Side-chain substitutions in an antibody Fv against peptidoglycan recognition protein 1

The target is peptidoglycan recognition protein 1 from Euacanthomorphacea: MDQKVNVVSRQQWGAADPKKKETLKSPAGKVVIHHTALPSCTGLAECKTRIASIQRGHMKERGFDDIGYNFLVGGDGTVYEGRGWGVVGAHAKGHNSDSLGIAFMGNFNNEAPSKEAIQSVKGLLQSGVSQSFIAPKFGLFGHRDLGKTECPGEKLYAAIQQLK

The starting Fv, with its heavy chain (HC) and light chain (LC) each numbered sequentially: VH: EVQLVQSGAEVKKPGSSVKVSCKASGGNSILIIISWVRQAPGQGLEWMGVIAPAYGYTNYAQKFQGRVTITADESTSTAYMELSSLRSEDTAVYYCARIQTTENGSGYFAYWGQGTLVTVSS VL: NFMLTQPHSVSESPGKTVTISCTRSSGSILSNYVQWYQQRPGSAPTTVIYDDDKRPSGVPDRFSGSIDSSSNSASLTISGLKTEDEADYYCQSFYNGIYGSVFGGGTKLTVL

Here is the predicted structure of the unmutated complex.
């Protein structure tokens, strides 16, 4: 078991219940890295507030059934449960049914992600493969690889290349 | 059908402030993502900033940073734009516009207010 | 941020085809979708193209959008030009998701 990944549950950050859930049919074949493009957060209290706001915006403004990402990560490396393992997300059009979305909280066009956040995502991916939620030979993508977007930001996009 | 109705024209002196309102109504009218865009006489469209009330987030064009404040009151479905330290070159029609998100995760300004003329003269 | 540059004016005869260009100054035109707006005098803009090449309901199919990656530009094409098409046209792209926006300088279309 990878002890490095501590996931803050939906209950712990105060998530609203999803409108609907759809289960992935098989282990995710792709992992897609996003940034929220909102101000970063580092501490537990700040990040809990940020995630609750993101969920509210996704459900009210985008009409999503829940927060769109499967997991989020804060600047101190803490991982937060979005839709969680094995659930179809709403994060990459045309790819949601075969992927997991992981969002770094912040805007990484001009700032690099923290080493703690990168390391935590590495641990999360290892755990997901070990638990058979992620296929062993999964593809790792930035959102821009799969859609017409700047996401996950230039600095984060460069950083995730080291994880391949 | 969503409609955006703005407050009426204003005449202001240099150095003062103006606050323009934008009320959303009709259909499933919610303040979702509202931008403010201005247009000086004979000139093009100029984006000023955005508010996303659900996120508690605002962002301003660098040119207006420090002079513009965009707020929203979700209970009245009204957004506000306040521009301070007015100069004659701030004379323009000010529009609010609501973004419609697309299936590709982008957007476009689908709904526009009628515009508010702000004239800055001594 | 980047800039979007449009010709100041274009003109063409009724029934003909006109193309309005929108060139991106930095970064790739492929990084963000391009929108097009029509504005008649005294009116707020209206959308004629979104997401590079899609039309909102009610916009005639003689309006089309395209992208040319080699010239780093987008184009609005209006075929079967009508006198009612005489207006100002603006291209626009978002940055920082949809939380920042850039408009082109605008193009005055005259129908002779």
């Amino acid at each position: 078991m990878d002890q490095k990944v501590n996931v803050v549950s939906r209950q712990q950050w105060g998530a609203a219940d999803p409108k609907k859930k759809e289960t992935l049919k098989s282990p995710a074949g792709k992992v897609v890295i996003h940034h929220t493009a909102l101000p970063s957060c580092t501490g537990l209290a700040e990040c809990k507030t940020r995630i609750a706001s993101i969920q509210r915006g996704h459900m009210k403004e985008r009409g999503f059934d829940d927060i769109g990402y499967n997991f989020l990560v804060g600047g101190d490396g803490t991982v937060y449960e979005g839709r969680g393992w094995g659930v179809v997300g709403a994060h990459a059009k045309g790819h949601n049914s075969d992927s997991l979305g992981i969002a770094f909280m912040g805007n990484f066009n001009n700032e690099a992600p923290s080493k703690e956040a990168i390391q935590s995502v590495k641990g999360l991916l290892q755990s997901g493969v070990s638990q058979s939620f992620i296929a062993p030979k999964f593809g790792l993508f930035g959102h821009r690889d799969l859609g017409k977007t700047e996401c996950p930001g230039e600095k984060l996009y460069a950083a995730i290349q080291q994880l391949k | 059908e969503v409609q955006l109705v703005q407050s009426g024209a204003e005449v202001k002196k240099p150095g003062s402030s103006v606050k323009v309102s934008c009320k959303a109504s009709g259909g499933n009218s919610i303040l979702i993502i509202i931008s403010w865009v201005r247009q000086a006489p004979g000139q093009g469209l100029e984006w000023m900033g955005v508010i996303a009330p659900a996120y508690g987030y605002t962002n301003y064009a660098q040119k207006f940073q420090g002079r513009v404040t965009i707020t929203a009151d979700e209970s009245t479905s009204t957004a506000y734009m306040e521009l301070s330290s007015l100069r004659s070159e701030d004379t323009a029609v000010y529009y609010c516009a609501r973004i419609q998100t697309t299936e590709n995760g982008s957007g476009y300004f689908a709904y526009w207010g009628q515009g508010t003329l702000v004239t800055v003269s001594s | 941020n980047f800039m979007l540059t449009q010709p100041h004016s274009v003109s063409e005869s009724p029934g003909k085809t006109v193309t309005i260009s929108c060139t991106r100054s930095s970064g790739s035109i492929l990084s963000n979708y391009v929108q097009w707006y029509q504005q008649r005098p005294g009116s707020a803009p209206t959308t004629v193209i979104y997401d590079d090449d899609k039309r909102p309901s009610g916009v005639p199919d003689r309006f089309s959008g395209s992208i040319d990656s080699s010239s780093n530009s987008a184009s609005l094409t209006i075929s079967g030009l009508k006198t009612e098409d005489e207006a100002d046209y603006y291209c626009q792209s978002f940055y920082n998701g949809i939380y920042g926006s850039v408009f082109g300088g605008g193009t005055k279309l005259t129908v002779l």

Every structure and every effect on binding described here is predicted by computation, and none is measured.

1. What does HC I32L do in CDR-H1, where isoleucine rests against target E61? Predicted binding is about the same, so the starting design remains the reference, the best design so far and the basis for the next variant. Leucine lies against E61 too, which suggests that this contact is indifferent to where the side chain branches.

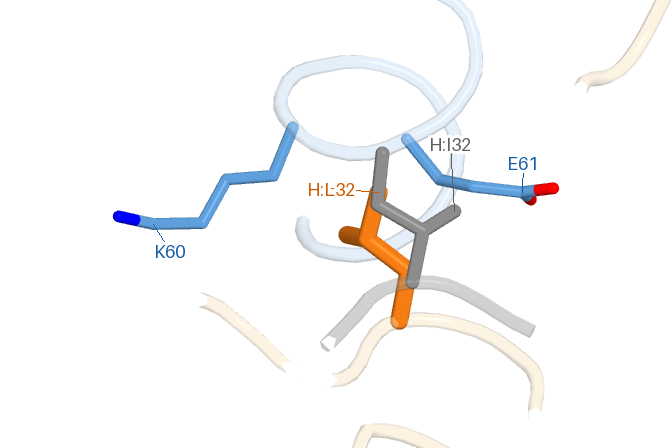
HC I32L is shown with the old side chain in gray, the new one in orange, and target K60 and E61 in blue. The close-ups each come from a single predicted structure, whose polar contacts are dashed; the description keeps to bonds found in a majority of the models.

2. The tyrosine at LC 99 in CDR-L3 leans on target L38, so what follows when LC Y99F removes its hydroxyl? The modelled interaction gets stronger, and this variant becomes the reference. Phenylalanine keeps the contact with L38. A purely nonpolar ring probably suits the leucine better, since a hydroxyl is costly to shield from water unless it finds a partner.

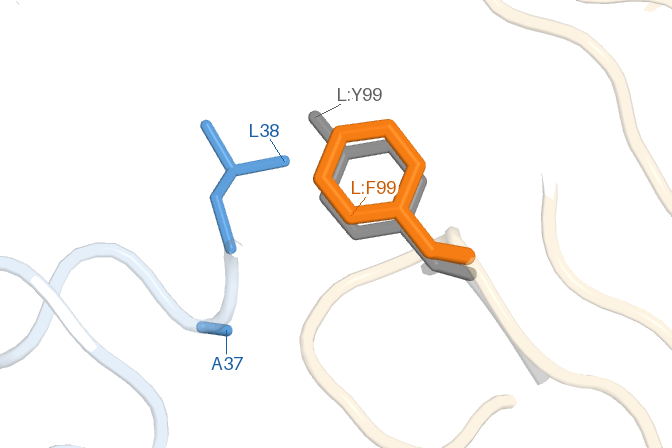
LC Y99F is shown beside target A37 and L38.

3. How does HC E103D fare, shortening a CDR-H3 glutamate that lies against target K93 and forms a salt bridge with it? The calculation has no clear preference, and the reference keeps glutamate. Aspartate still touches K93 but loses the salt bridge. That ion pair may contribute little on balance, as is common where water competes for the charges.

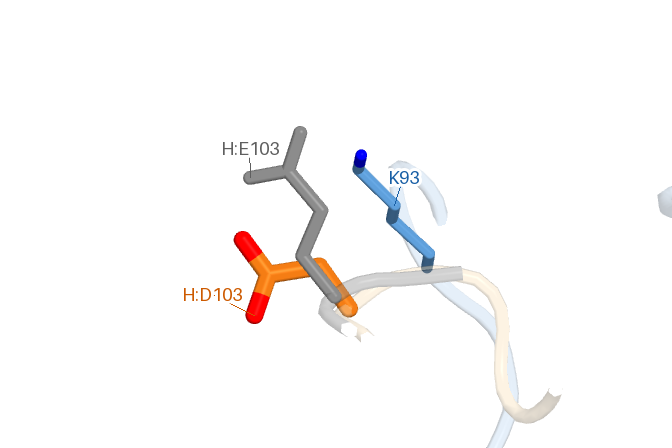
HC E103D is shown with target K93.

4. What comes of LC N32Q, which lengthens a CDR-L1 asparagine that only grazes target K148 and E150? This variant is predicted to bind far worse and is set aside. Glutamine grazes the same residues, so the contacts do not explain the loss. One possibility is that the shorter amide supports the shape of the loop in a way the longer one cannot.

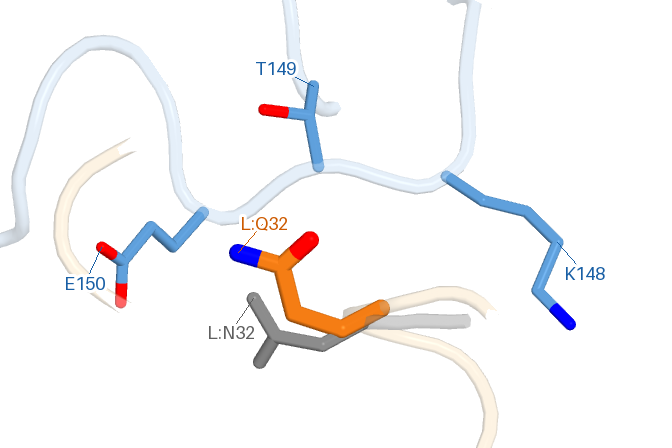
LC N32Q appears with target K148, T149 and E150.

5. In CDR-H3, HC N104 hydrogen bonds to target K93, so how does the complex respond to HC N104L? Predicted binding is weaker, and the asparagine stays. Leucine finds no lasting contact with the target, and neighboring HC E103 stops packing against K93. The likely cause is that a hydrocarbon side chain cannot accept the lysine's hydrogen bond, which loosens this part of the loop.

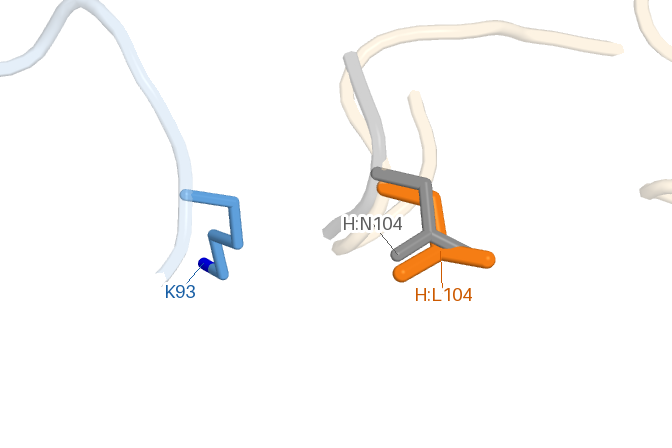
HC N104L is drawn with target K93.

6. What happens with LC S31R, at a CDR-L1 serine whose backbone hydrogen bonds to the backbone of target T149 and E150? The substitution is predicted to stabilize the complex and joins LC Y99F in the reference. Arginine keeps the backbone pairing with E150, hydrogen bonds to the T149 backbone, and lies along target R144 and E150. The added packing, perhaps helped by the negative charge of E150, appears to outweigh the nearby positive charge of R144.

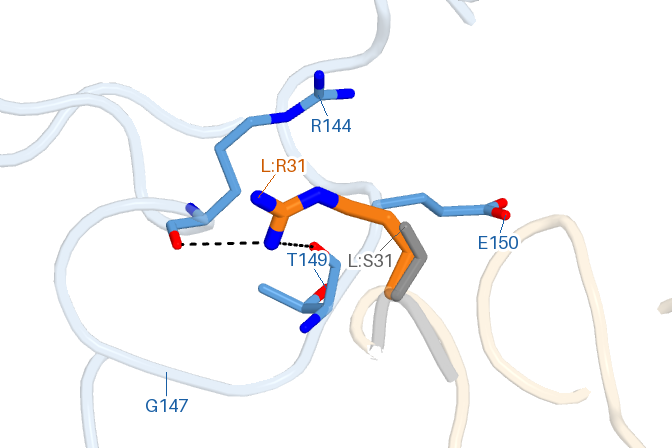
LC S31R is shown among target R144, G147, T149 and E150.

7. With that arginine lying against target R144 and E150 and bonded to the target backbone, what does reversing its charge through LC R31D do? The modelled interaction gets much weaker, so arginine is retained. Aspartate only skims target K148, T149 and E150, the hydrogen bonds are gone, and HC I33 loses its contact with target E61. Since the small serine also made backbone bonds, short length alone is an unlikely cause, and repulsion from E150 is more plausible.

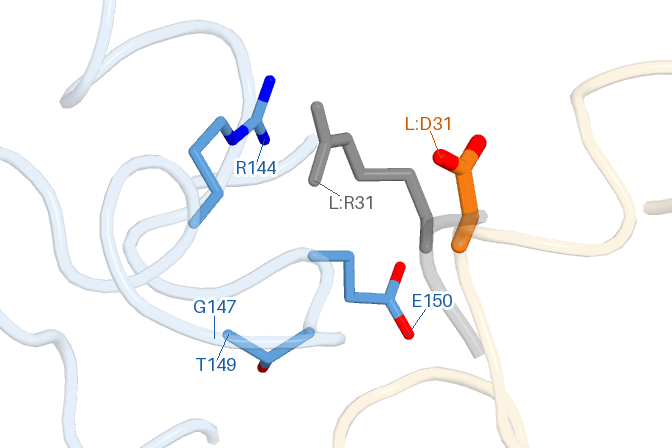
LC R31D is shown among target R144, G147, T149 and E150.

8. HC I32 has only a glancing contact with target E61 in the current reference, so what if HC I32G removes the side chain? This variant is favored by the calculation and becomes the reference. Glycine itself hardly meets E61, but HC T101 in CDR-H3 gains a hydrogen bond to the E61 backbone. Given that leucine made no difference, shedding bulk or adding flexibility may be what lets the neighboring loop settle against the target.

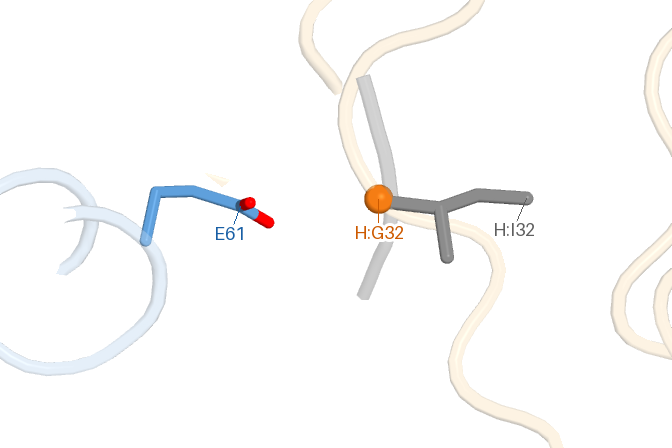
HC I32G is drawn with target E61.

9. What is the effect of HC A54K, at a CDR-H2 alanine that sits against target R56? It is strongly disfavored by the calculation and is not kept. The variant cannot be placed reliably on the target, so its contacts are unknown. A reasonable guess is that a long, positively charged side chain both crowds the target helix and repels R56.

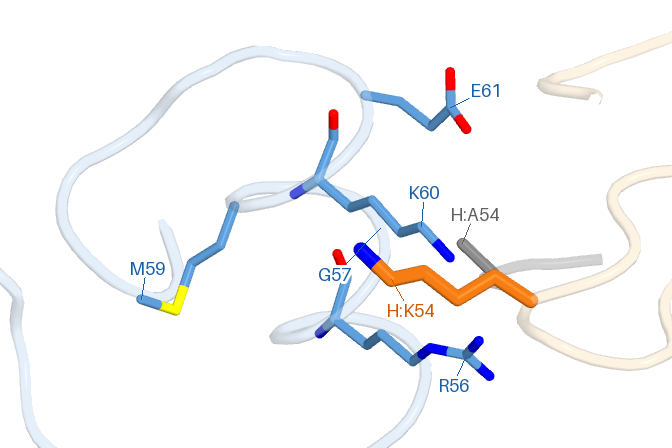
HC A54K, laid onto the pose of the reference, is shown with target R56, G57, M59, K60 and E61.

10. How does HC T102Q play out in CDR-H3, where threonine just brushes target R62? Predicted binding is essentially unchanged, and the reference stands. The glutamine's backbone hydrogen bonds to R62, while target K93 loses its salt bridge with HC E103 and its hydrogen bond with HC N104. The loop seems to trade one attachment for another of similar worth.

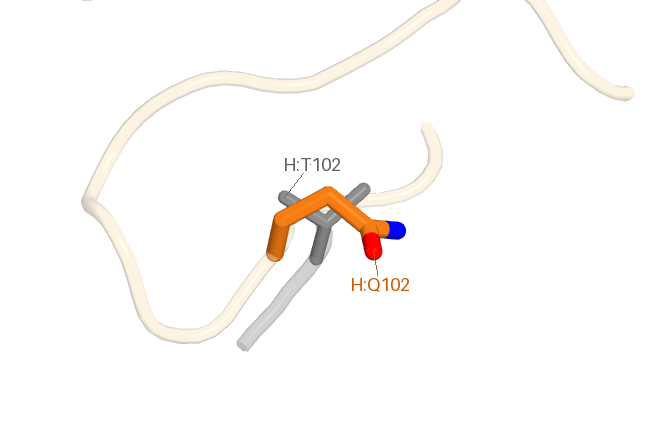
HC T102Q is shown with no target residue near enough to be drawn.

11. The ring of HC Y55 in CDR-H2 lies across target L38, G57, H58 and E61, so what does HC Y55N bring? The substitution is predicted to destabilize the complex greatly, and tyrosine stays. Asparagine instead touches target S53 and hydrogen bonds to the backbone of target I54. Elsewhere, HC I30 meets target K60, the HC A54 backbone bonds to E61, and HC E74 comes close to the like charge of E61. The hydrogen bonds from HC T101 to E61 and from LC I29 to target K148 are lost. Such widespread change suggests that the broad ring helps seat the whole Fv.

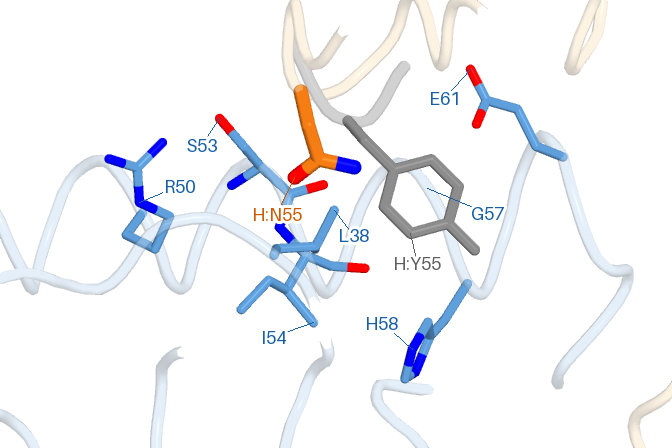
HC Y55N appears with target L38, R50, S53, I54, G57, H58 and E61.

12. What does LC L30G do to a CDR-L1 position where leucine makes only faint contact with target K148? The variant is predicted to bind about as well as the reference and is not carried forward. Glycine's contact with K148 is also faint, and the LC I29 backbone loses its hydrogen bond to that lysine. Neither the leucine nor that bond appears essential.

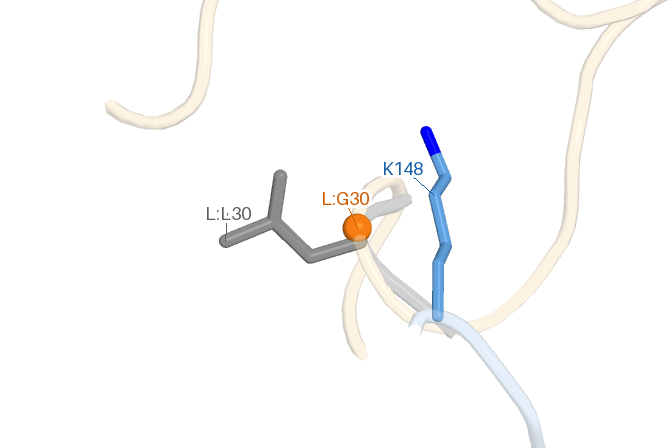
LC L30G is shown with target K148.

13. Back at the CDR-H2 alanine that touches target R56, how does HC A54V fare? The modelled interaction holds about steady, and alanine is retained. Valine contacts target R56 and G57, while HC Y55 picks up target S53 and leaves H58 and E61. A modest nonpolar group evidently fits, with its extra contact perhaps offset by the tyrosine's shift. This points to length or charge as the trouble with lysine.

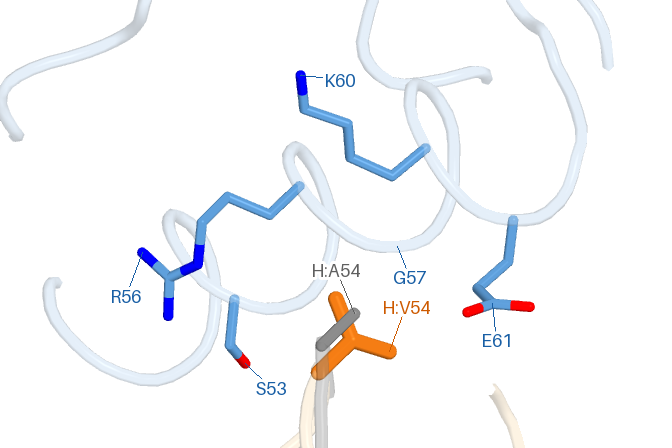
HC A54V is drawn with target S53, R56, G57, K60 and E61.

14. LC N96 in CDR-L3 hydrogen bonds to target N107 and N109, and through its backbone to target E150, so what follows from LC N96G? The calculation rates the two designs about equally, leaving the reference as it is. Glycine keeps only the backbone bond to E150. The side-chain bonds may do little more than replace those the amides would otherwise make with water.

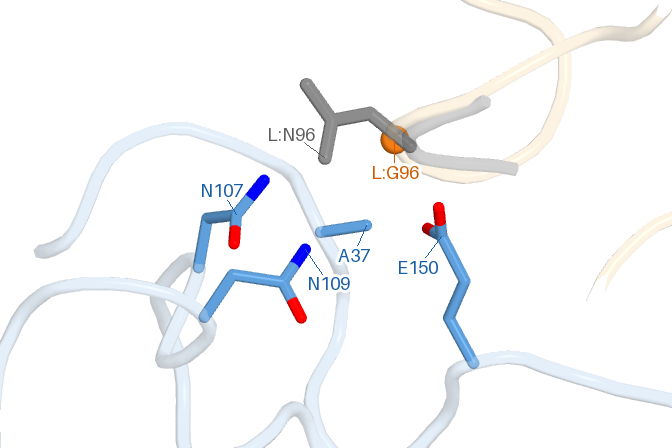
LC N96G appears with target A37, N107, N109 and E150.

15. What happens when LC Y33F takes the hydroxyl from a CDR-L1 tyrosine resting on target K148? Predicted binding stays about level, and the reference keeps tyrosine. Phenylalanine rests on K148 as well, so the ring, probably against the lysine's hydrocarbon stem, seems to be what makes the contact.

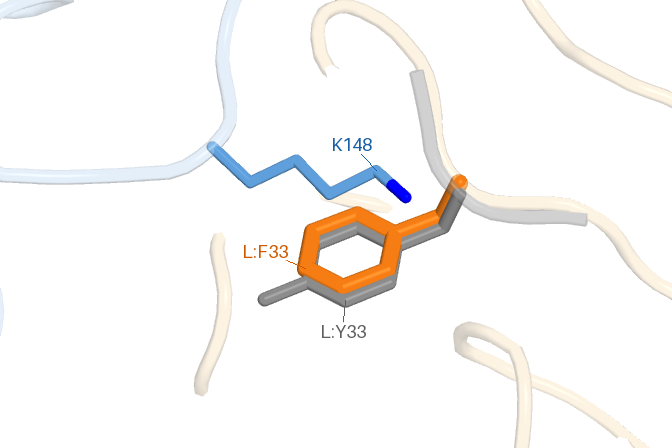
LC Y33F is shown beside target K148.

The best design overall carries HC I32G, LC S31R and LC Y99F, and is predicted to bind far better than the starting Fv: VH: EVQLVQSGAEVKKPGSSVKVSCKASGGNSILGIISWVRQAPGQGLEWMGVIAPAYGYTNYAQKFQGRVTITADESTSTAYMELSSLRSEDTAVYYCARIQTTENGSGYFAYWGQGTLVTVSS VL: NFMLTQPHSVSESPGKTVTISCTRSSGSILRNYVQWYQQRPGSAPTTVIYDDDKRPSGVPDRFSGSIDSSSNSASLTISGLKTEDEADYYCQSFYNGIFGSVFGGGTKLTVL

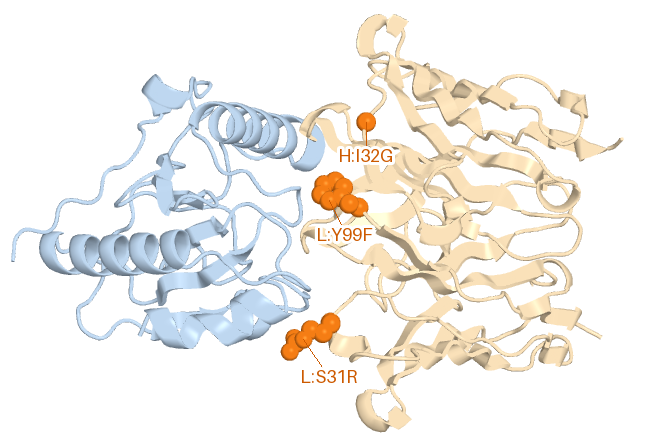
The whole final complex is shown with the target in pale blue, the binder in pale orange, and the side chains that differ from the start as orange spheres.

Around target L38 and the helix bearing R56 to R62, the predictions favor aromatic packing with small residues nearby. HC Y55 appears central, and replacing its ring with a small amide is very costly. HC Y57 and LC F99 also meet L38, with phenylalanine preferred to tyrosine at LC 99. Glycine is favored at HC 32, where it accompanies a hydrogen bond from HC T101 to the target E61 backbone. HC 54 accepts alanine or valine beside target R56, which also forms an untested salt bridge with HC E74.

At the target loop from K148 to E150, the predictions favor arginine at LC 31 and asparagine at LC 32, which hydrogen bonds to E150 in the final model. Either tyrosine or phenylalanine serves at LC 33 against K148, whose salt bridge with LC D52 is likewise untested. At target K93, they favor the hydrogen-bonding asparagine at HC 104, and either acidic residue will do at HC 103.

The choices to avoid, by these predictions, are aspartate at LC 31, glutamine at LC 32, lysine at HC 54, asparagine at HC 55 and, less severely, leucine at HC 104. HC 102, LC 30 and LC 96 tolerate the substitutions tried even though hydrogen bonds are lost, so a modelled contact does not by itself show how much a residue matters.